Reviewing antibody replacements against a rotifer fascin domain

A lone tryptophan is the only aromatic residue at this site, a surface of strands and loops otherwise rich in asparagines and charged side chains. The target is a fascin domain-containing protein from Adineta ricciae, and the binder is an antibody Fv, numbered sequentially along each chain. Nothing was tested at the bench, so all structures and binding outcomes here are computed predictions.

Target: MRVLPIQICIGDLDKERLEKAKRLKDNYDNVGLKQVQYDLVKNAGHDSSSMRNIVSAFFRSVLSDVHQTANDRIASGPSETAYRVIALRSNANGKFVCAENAGRDSLIANRDSVAGWETFDMITLEGGNVALKSHANGRYVCAENGGNGTLIASRKKINTWETFRKVDRGNGKVAFIAVNGKYVCAGNFGNSELTADRDNAGNWETFDVVEK

Starting antibody: VH: QVQLQQSDAELVKPGASVKISCKASGYTFTSYPMHWVKQKPEQGLEWIGYIATRNGNTKYNEKFKGKATLTADKSSSTAYMQLNSLTSEDSAVYFCKMTRRHYWGQGTTLTVSS VL: DIVMTQSQKFMSTSLGNRVSVTCKASQNIDSEVAWFQQKPGQSPKTLIYSADDRHSGVPDRFTGSGSGTDFTLTINNVQSEDLAEYFCQQEFTESTTFGGGTKLEIK

Backbone model:
């Protein structure tokens, strides 16, 4: 049996619907539907009608005999970019990554709880890559100076320094590879700012993705 | 407060070498690369290169390869630029500049006297 | 290398006026431009970064604008202490580059 491409979209402010979407994904996984993509839609917090239309259109296309031949537009582009609203907890110290000083300073895993400075939009890009947009200032996390600097939410657009390859580590854990081919690291047991300087992923390079 | 304190002005003979220092305070020295910039009167600002103070990686403007050598000492939070085989064309004010926080050192005037 | 061009080397204005300093990049650099003020005998002082973000302690009469290739630093209500040279810098690439500068004179 072929694996069907399924996209589940939910608004970033709707916790009840977010839980329902996670259960739907689990049900699809249980019956062998392995290509279920779980995305949060940025604008759904302001217009849930647009959210329902997108989800309804997607479900109709899946149920109408697999192959999509309709010209209907599935959410894409800047205002409709699929993303997940997340926090990142470092396995180095169990603390949340913070875009310090309202995003003006380097990222560091130093917080016990999640508020605006610890919240990111994780945006899916082509080729299994992601970008991270900080809620602290609306800027993209950048591996500054081609990865020779620290990670900081400093850039208004996504280019190569803001593009990370997400490496699944299992059990809700991930690692990130920056433009220089190095893993993002919460060095010195998480006490140092995040940098892209490791060839391999250990605990300091591993993060829990916590859905918000 | 962030401060980049550079060494004093230098007067040197052609053919000599000089080492200019930039001592950082008010932030974690290893968190931000240190850039070096040359300014001659009437010629504007010219980027020399940077050193990633965390790991020692450098990148140079091609024009300054072989002329400038960038180093850093983590224990003293000090970046250094050595200029070799000095000529009158090297007479300028040299600045250190930290990236991202956009702070400049006060400048070091180098005069190469023939 | 990305060439940053400030087409006016010298500008003259009067106290209280509005003046605009322009900078053109040789290619798209998104919003990755910074503006510096340099008074005679002093080191540069950062005014604007990321095209329109004001650096700490910079008066709000300094504003930046533009994206892509064309950028502008605007000084409203020009004060006597604004006598300086103004430079743009691109921070899009590692090989960062500077504009040639614009000297502002106040009559």
């Amino acid at each position: 049996m072929r694996v069907l491409p399924i996209q589940i979209c939910i608004g970033d402010l709707d916790k009840e619907r977010l839980e329902k979407a996670k259960r739907l994904k689990d049900n699809y996984d249980n019956v062998g539907l392995k290509q279920v993509q779980y995305d949060l839609v940025k604008n759904a917090g302001h217009d849930s009608s647009s959210m329902r239309n997108i989800v309804s259109a997607f479900f109709r296309s899946v149920l109408s005999d697999v192959h999509q031949t309709a010209n209907d537009r599935i959410a894409s582009g800047p205002s409709e970019t699929a993303y997940r609203v997340i926090a990142l907890r470092s396995n180095a110290n169990g603390k949340f990554v913070c875009a310090e000083n309202a995003g003006r300073d380097s990222l560091i895993a130093n917080r016990d709880s999640v508020a605006g400075w610890e919240t990111f939009d994780m945006i899916t890009l082509e080729g299994g890559n992601v970008a991270l947009k900080s809620h602290a200032n609306g800027r993209y996390v950048c591996a500054e100076n081609g990865g020779n600097g620290t990670l900081i939410a400093s850039r208004k657009k996504i280019n190569t320094w803001e593009t990370f390859r997400k490496v699944d580590r299992g059990n809700g854990k991930v690692a990130f590879i920056a433009v220089n081919g190095k893993y993002v690291c919460a060095g010195n047991f998480g006490n140092s700012e995040l940098t892209a300087d490791r060839d391999n992923a250990g605990n300091w390079e591993t993060f829990d993705v916590v859905e918000k | 407060q962030v401060q980049l304190q550079q060494s004093d002005a230098e007067l040197v003979k052609p053919g000599a070498s000089v080492k200019i220092s930039c001592k950082a305070s008010g932030y974690t020295f290893t968190s931000y690369p240190m850039h070096w910039v040359k300014q001659k009167p009437e010629q504007g600002l010219e980027w020399i290169g940077y050193i990633a103070t965390r790991n020692g990686n450098t990148k140079y403007n091609e024009k300054f390869k072989g002329k400038a050598t960038l180093t850093a000492d983590k224990s003293s939070s000090t970046a250094y630029m050595q200029l070799n085989s000095l000529t009158s064309e090297d007479s300028a004010v040299y600045f250190c500049k930290m990236t991202r926080r956009h702070y400049w050192g006060q400048g070091t005037t180098l005069t190469v006297s023939s | 290398d990305i060439v940053m061009t400030q087409s006016q080397k010298f500008m003259s204005t009067s106290l209280g006026n509005r003046v605009s300093v322009t900078c053109k990049a040789s290619q798209n650099i998104d919003s990755e431009v910074a503006w510096f003020q340099q008074k005679p005998g002093q080191s540069p002082k950062t005014l604007i970064y990321s095209a329109d973000d004001r650096h700490s302690g910079v008066p709000d009469r300094f504003t930046g604008s533009g994206s892509g290739t064309d950028f502008t630093l605007t000084i409203n209500n020009v004060q006597s202490e604004d006598l300086a040279e103004y430079f743009c810098q691109q921070e899009f690439t590692e090989s960062t580059t500077f504009g040639g500068g614009t000297k502002l004179e106040i009559k």

The first mutant carried heavy-chain Y32N in CDR-H1, where the tyrosine grazed target D105, S106 and T150. Predicted affinity was about unchanged, and the starting design stayed. The asparagine made no lasting contact, the pose shifted, and heavy-chain S31 lost its hydrogen bond to target E193. The ring apparently contributed little here.

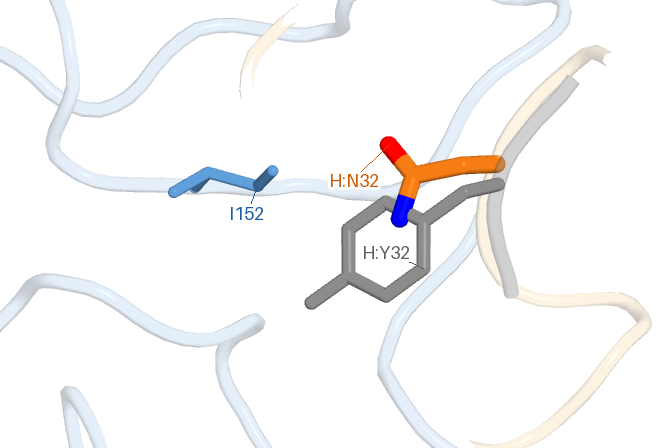
Heavy-chain Y32N near target I152, the old binder overlaid on the new pose, with the old side chain gray, the new orange and the target blue. These views use one predicted model apiece and draw its polar contacts as dashes; the discussion ignores those that don't recur across predictions.

Heavy-chain P33Y and Y50F came with light-chain Y49W. The proline lay against target N145 and G149, heavy-chain Y50 rested on target N145 and N148 and hydrogen-bonded to the latter, and light-chain Y49 had no steady partner. This was a far poorer predicted binder. No reliable pose emerged; crowding at position 33 or loss of the Y50 hydroxyl might be responsible.

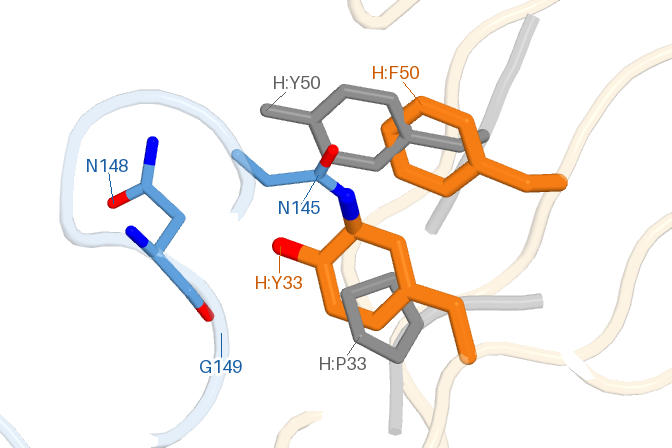
Heavy-chain P33Y and Y50F with target N145, N148 and G149.

Next came heavy-chain S31Y, A52K and N55G with light-chain D53N. The old residues, respectively, hydrogen-bonded to target E193, lay against N148, brushed N148 and formed a salt bridge with R139. Predicted affinity fell sharply. The model could not place the antibody with confidence, perhaps because small side chains had grown bulky and a charge pair was gone.

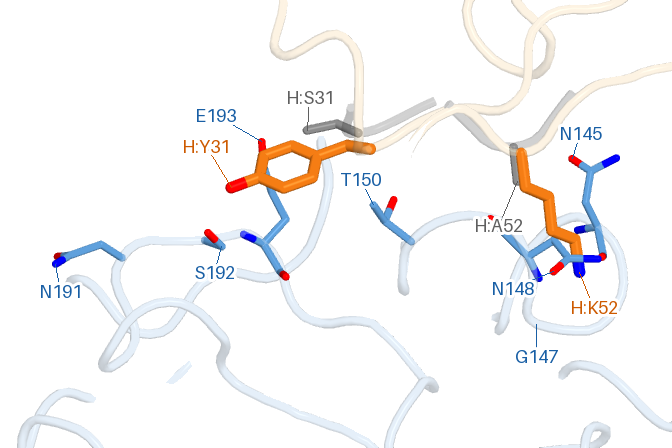
Heavy-chain S31Y and A52K overlaid on the earlier pose, near target N148, T150 and E193.

Heavy-chain H35S replaced a CDR-H1 histidine that hydrogen-bonded to target N145. It was predicted to improve binding and became the best design so far. The serine made no steady contact, but heavy-chain S31 gained a backbone hydrogen bond to target T150, and heavy-chain Y32 settled against target I152. The smaller residue may have let the loop seat more comfortably.

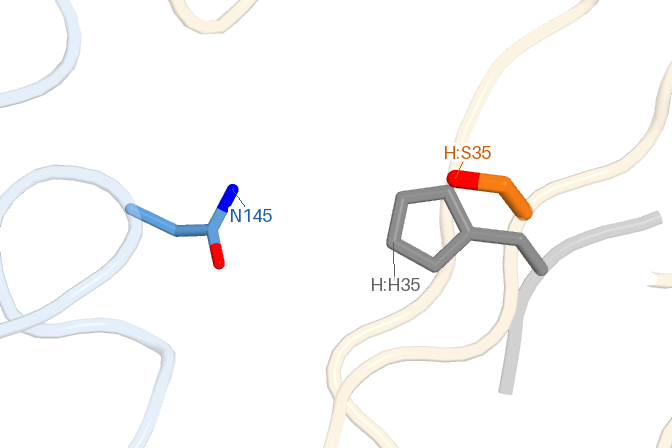
Heavy-chain H35S beside target N145.

On that background, heavy-chain Y50V and N57G removed CDR-H2 side chains that hydrogen-bonded to target N148, while light-chain Y49I replaced a framework tyrosine now skimming target R104. The result was a poorer predicted binder. None of the new residues held a contact, suggesting that valine and glycine lacked the reach and polar groups to engage the N148 amide.

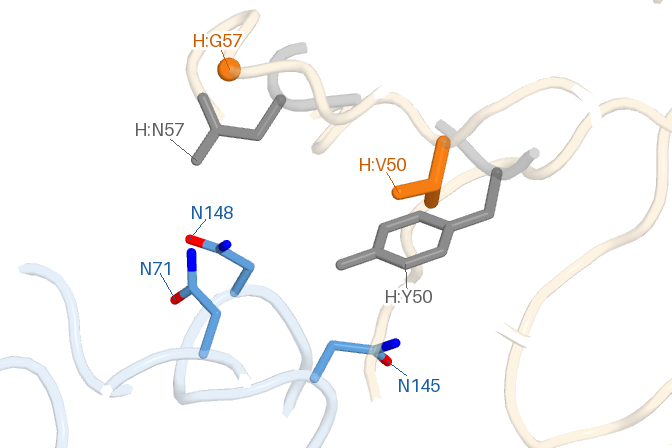
Heavy-chain Y50V and N57G with target N71, N145 and N148.

Heavy-chain S31Y, Y50S and R100E were tried together. The serine bonded to target T150 and E193, and the tyrosine covered target N145 and N148. The CDR-H3 arginine touched target I152 and paired with E144, despite the like charge of R155 nearby. The combination was predicted to impair binding severely. Its pose was uncertain, but a glutamate facing target E144 could plausibly turn attraction into repulsion.

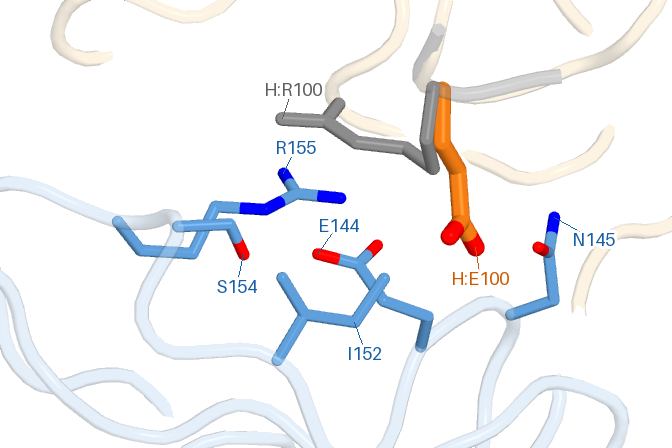
Heavy-chain R100E overlaid on the earlier pose, near target E144, I152 and R155.

Another mutant combined heavy-chain Y32N, P33T and R101L with light-chain D30K. The tyrosine contacted target D105 and I152, the proline touched G149, and the arginine paired with D105. The aspartate lay against target K157 and hydrogen-bonded to N159. Predicted affinity dropped steeply, and no dependable pose was found. Losing a salt bridge while setting lysine beside lysine may have contributed.

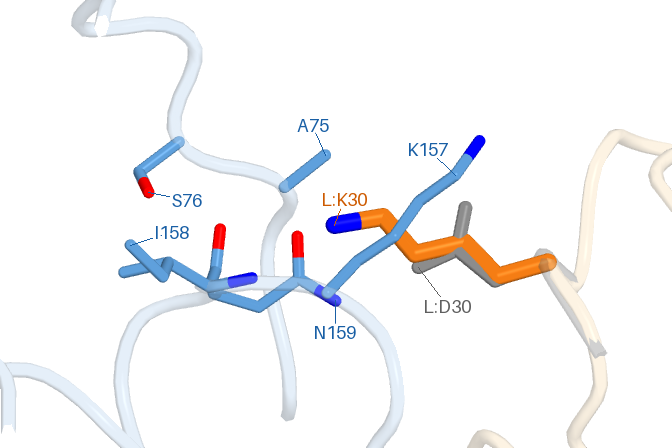
Light-chain D30K overlaid on the earlier pose, near target K157 and N159.

Heavy-chain R54F replaced a CDR-H2 arginine that bonded to the backbone of target G147, N148 and G149 and formed a salt bridge with D197. Heavy-chain H102F and light-chain H55D, at positions without steady contacts, accompanied it. Predicted affinity held about level, so the H35S design stayed. The phenylalanine lay across target N148, G149, T195 and D197, and heavy-chain R101 gained a bond to the target R104 backbone. Ring packing may have offset the lost polar contacts.

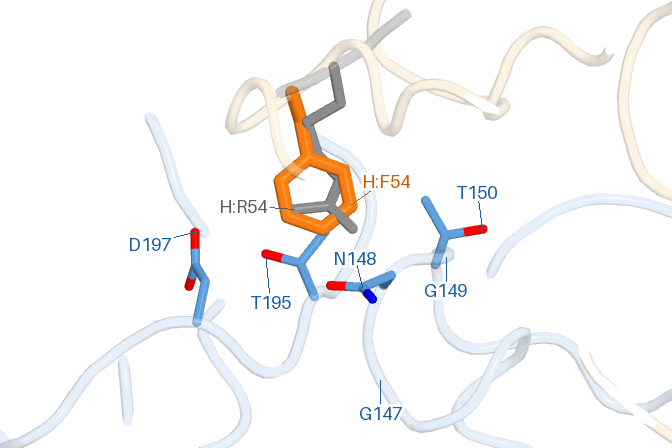
Heavy-chain R54F with target N148, G149, T195 and D197.

Heavy-chain F29L, P33V and H102F followed; of the old residues, only the proline had a steady contact, with target G149. This better predicted binder became the best design so far. The leucine reached target E193, the valine met N145, and F102 remained unengaged. Heavy-chain R54 gained packing against target N148, while the S31 bond to target T150 and Y32 contact with target I152 disappeared. A closer CDR-H1 fit is plausible, though no replacement can be credited alone.

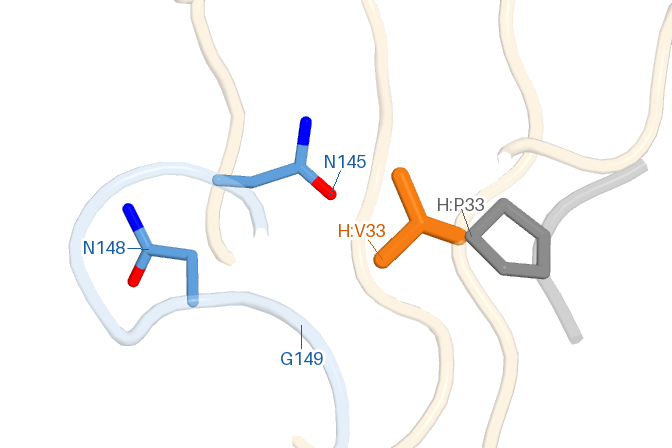
Heavy-chain P33V with target N145, N148 and G149.

Heavy-chain S31G and R100D were then joined by light-chain D53E. The serine made a backbone bond to target E193, the arginine bound E144 and the S154 backbone, and the aspartate paired with R139. Binding was predicted to be much weaker. Without a trustworthy pose, repulsion from target E144 was again only a suspect.

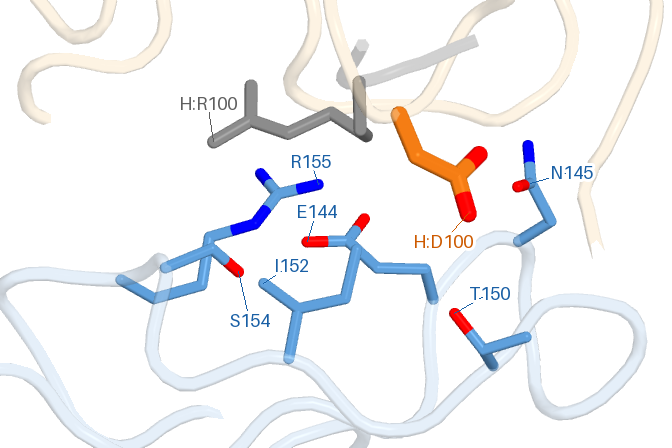
Heavy-chain R100D overlaid on the earlier pose, near target E144, S154 and R155.

Heavy-chain S31G, A52I and N57D came with light-chain E94W. The serine bonded to target E193, the alanine and asparagine contacted N148, and the CDR-L3 glutamate rested against N145 and the tryptophan, W161. This mutant was a far poorer predicted binder. Light-chain W94 and F92 instead met target N71 and R73, respectively. Heavy-chain I52 still touched target N148, but Y50 and D57 no longer did, and G31 only skimmed the surface. Added bulk may have displaced the antibody.

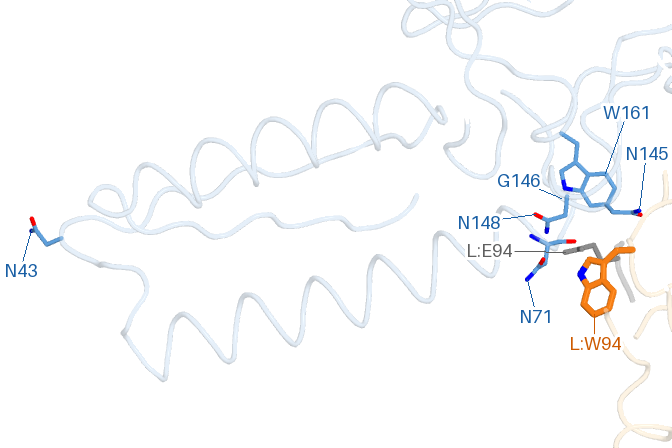
Light-chain E94W with target N71, N145 and W161.

Heavy-chain T30L alone changed a residue lightly touching target S192 and E193. It made little difference to predicted affinity and was set aside. The leucine only brushed target E193, probably too lightly to matter, although heavy-chain R101 lost its salt bridge to target D105.

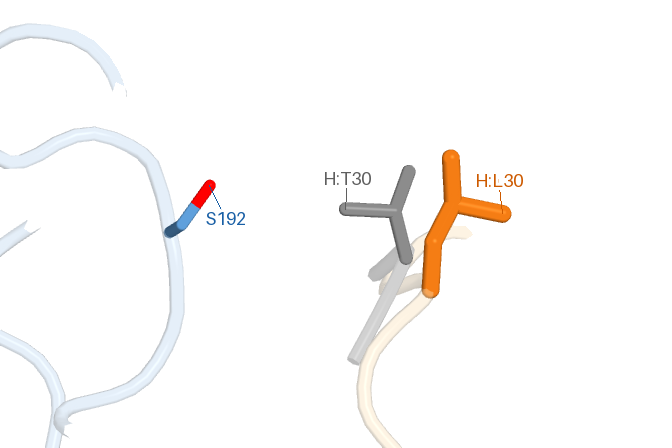
Heavy-chain T30L near target S192.

Heavy-chain L29Y replaced the leucine resting against target E193. Predicted affinity fell. The tyrosine found no steady partner, and although heavy-chain S31 regained target T150, heavy-chain R54 lost packing against target N148 and D197, and R100 lost its bond to target S154. The original phenylalanine had not engaged either, suggesting that leucine fits this position better than a ring.

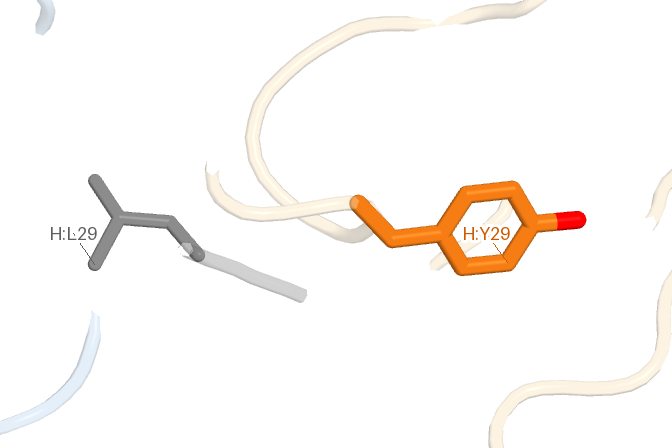
Heavy-chain L29Y, with the old binder overlaid on the new pose and no target residue close enough to draw.

Heavy-chain Y27K, T30L, R54F and T99S were made together. The tyrosine grazed target E193, T30 grazed target S192 and E193, the arginine bound the target's G147–N148 backbone and D197, and T99 brushed target N145. Predicted affinity rose, and the mutant was kept. The lysine formed a salt bridge with target D105, the leucine met S192 and made a backbone bond to E193, and the phenylalanine covered G149 and T195. Heavy-chain S99 had no steady contact, and N57 released target N148. The new charge pair and packing probably helped, but their shares were not separated.

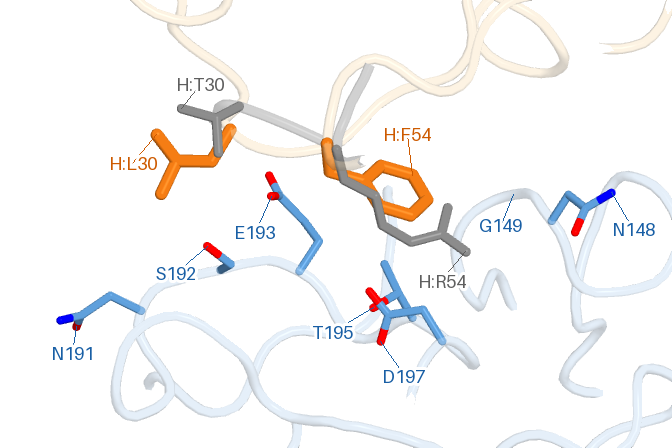
Heavy-chain R54F and T30L with target G149, S192, E193 and T195.

That mutant was the overall best, a far better predicted binder than the start, with a confidently modelled interface. It carried heavy-chain Y27K, F29L, T30L, P33V, H35S, R54F, T99S and H102F, and an unchanged light chain.

Final antibody: VH: QVQLQQSDAELVKPGASVKISCKASGKTLLSYVMSWVKQKPEQGLEWIGYIATFNGNTKYNEKFKGKATLTADKSSSTAYMQLNSLTSEDSAVYFCKMSRRFYWGQGTTLTVSS VL: DIVMTQSQKFMSTSLGNRVSVTCKASQNIDSEVAWFQQKPGQSPKTLIYSADDRHSGVPDRFTGSGSGTDFTLTINNVQSEDLAEYFCQQEFTESTTFGGGTKLEIK

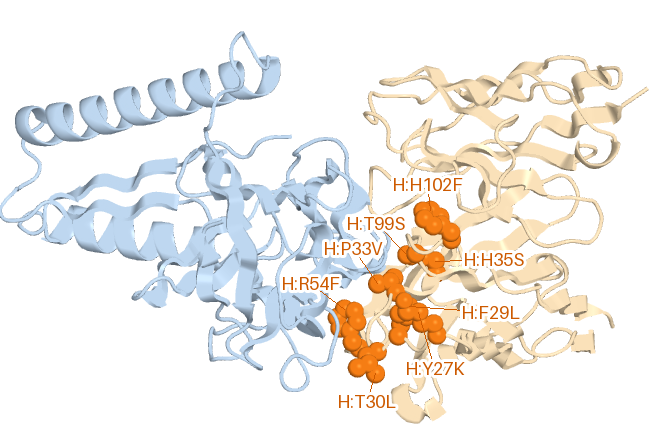
The final complex, target pale blue and antibody pale orange, with side chains that differ from the start as orange spheres.

For this target, the predictions favor complementary charge around a closely fitted asparagine loop. Light-chain acids D30, E32, D52 and D53 faced the target's basic K157, R155, K156 and R139, while heavy-chain R100 and K27 met target E144 and D105. Target N145 and N148 suited the ring and hydroxyl of heavy-chain Y50, with compact V33 and light-chain E94 alongside, the latter also touching target W161. On the heavy chain, the predictions also favor serine over histidine at 35, leucine over tyrosine at 29, and keeping S31 against target E193; position 54 accepted arginine or phenylalanine.

They argue against acids at heavy-chain 100, replacing heavy-chain Y50 or S31, lysine at light-chain 30, and bulk at heavy-chain 52 or light-chain 94. Those warnings are tentative, because each came from mutants carrying several replacements.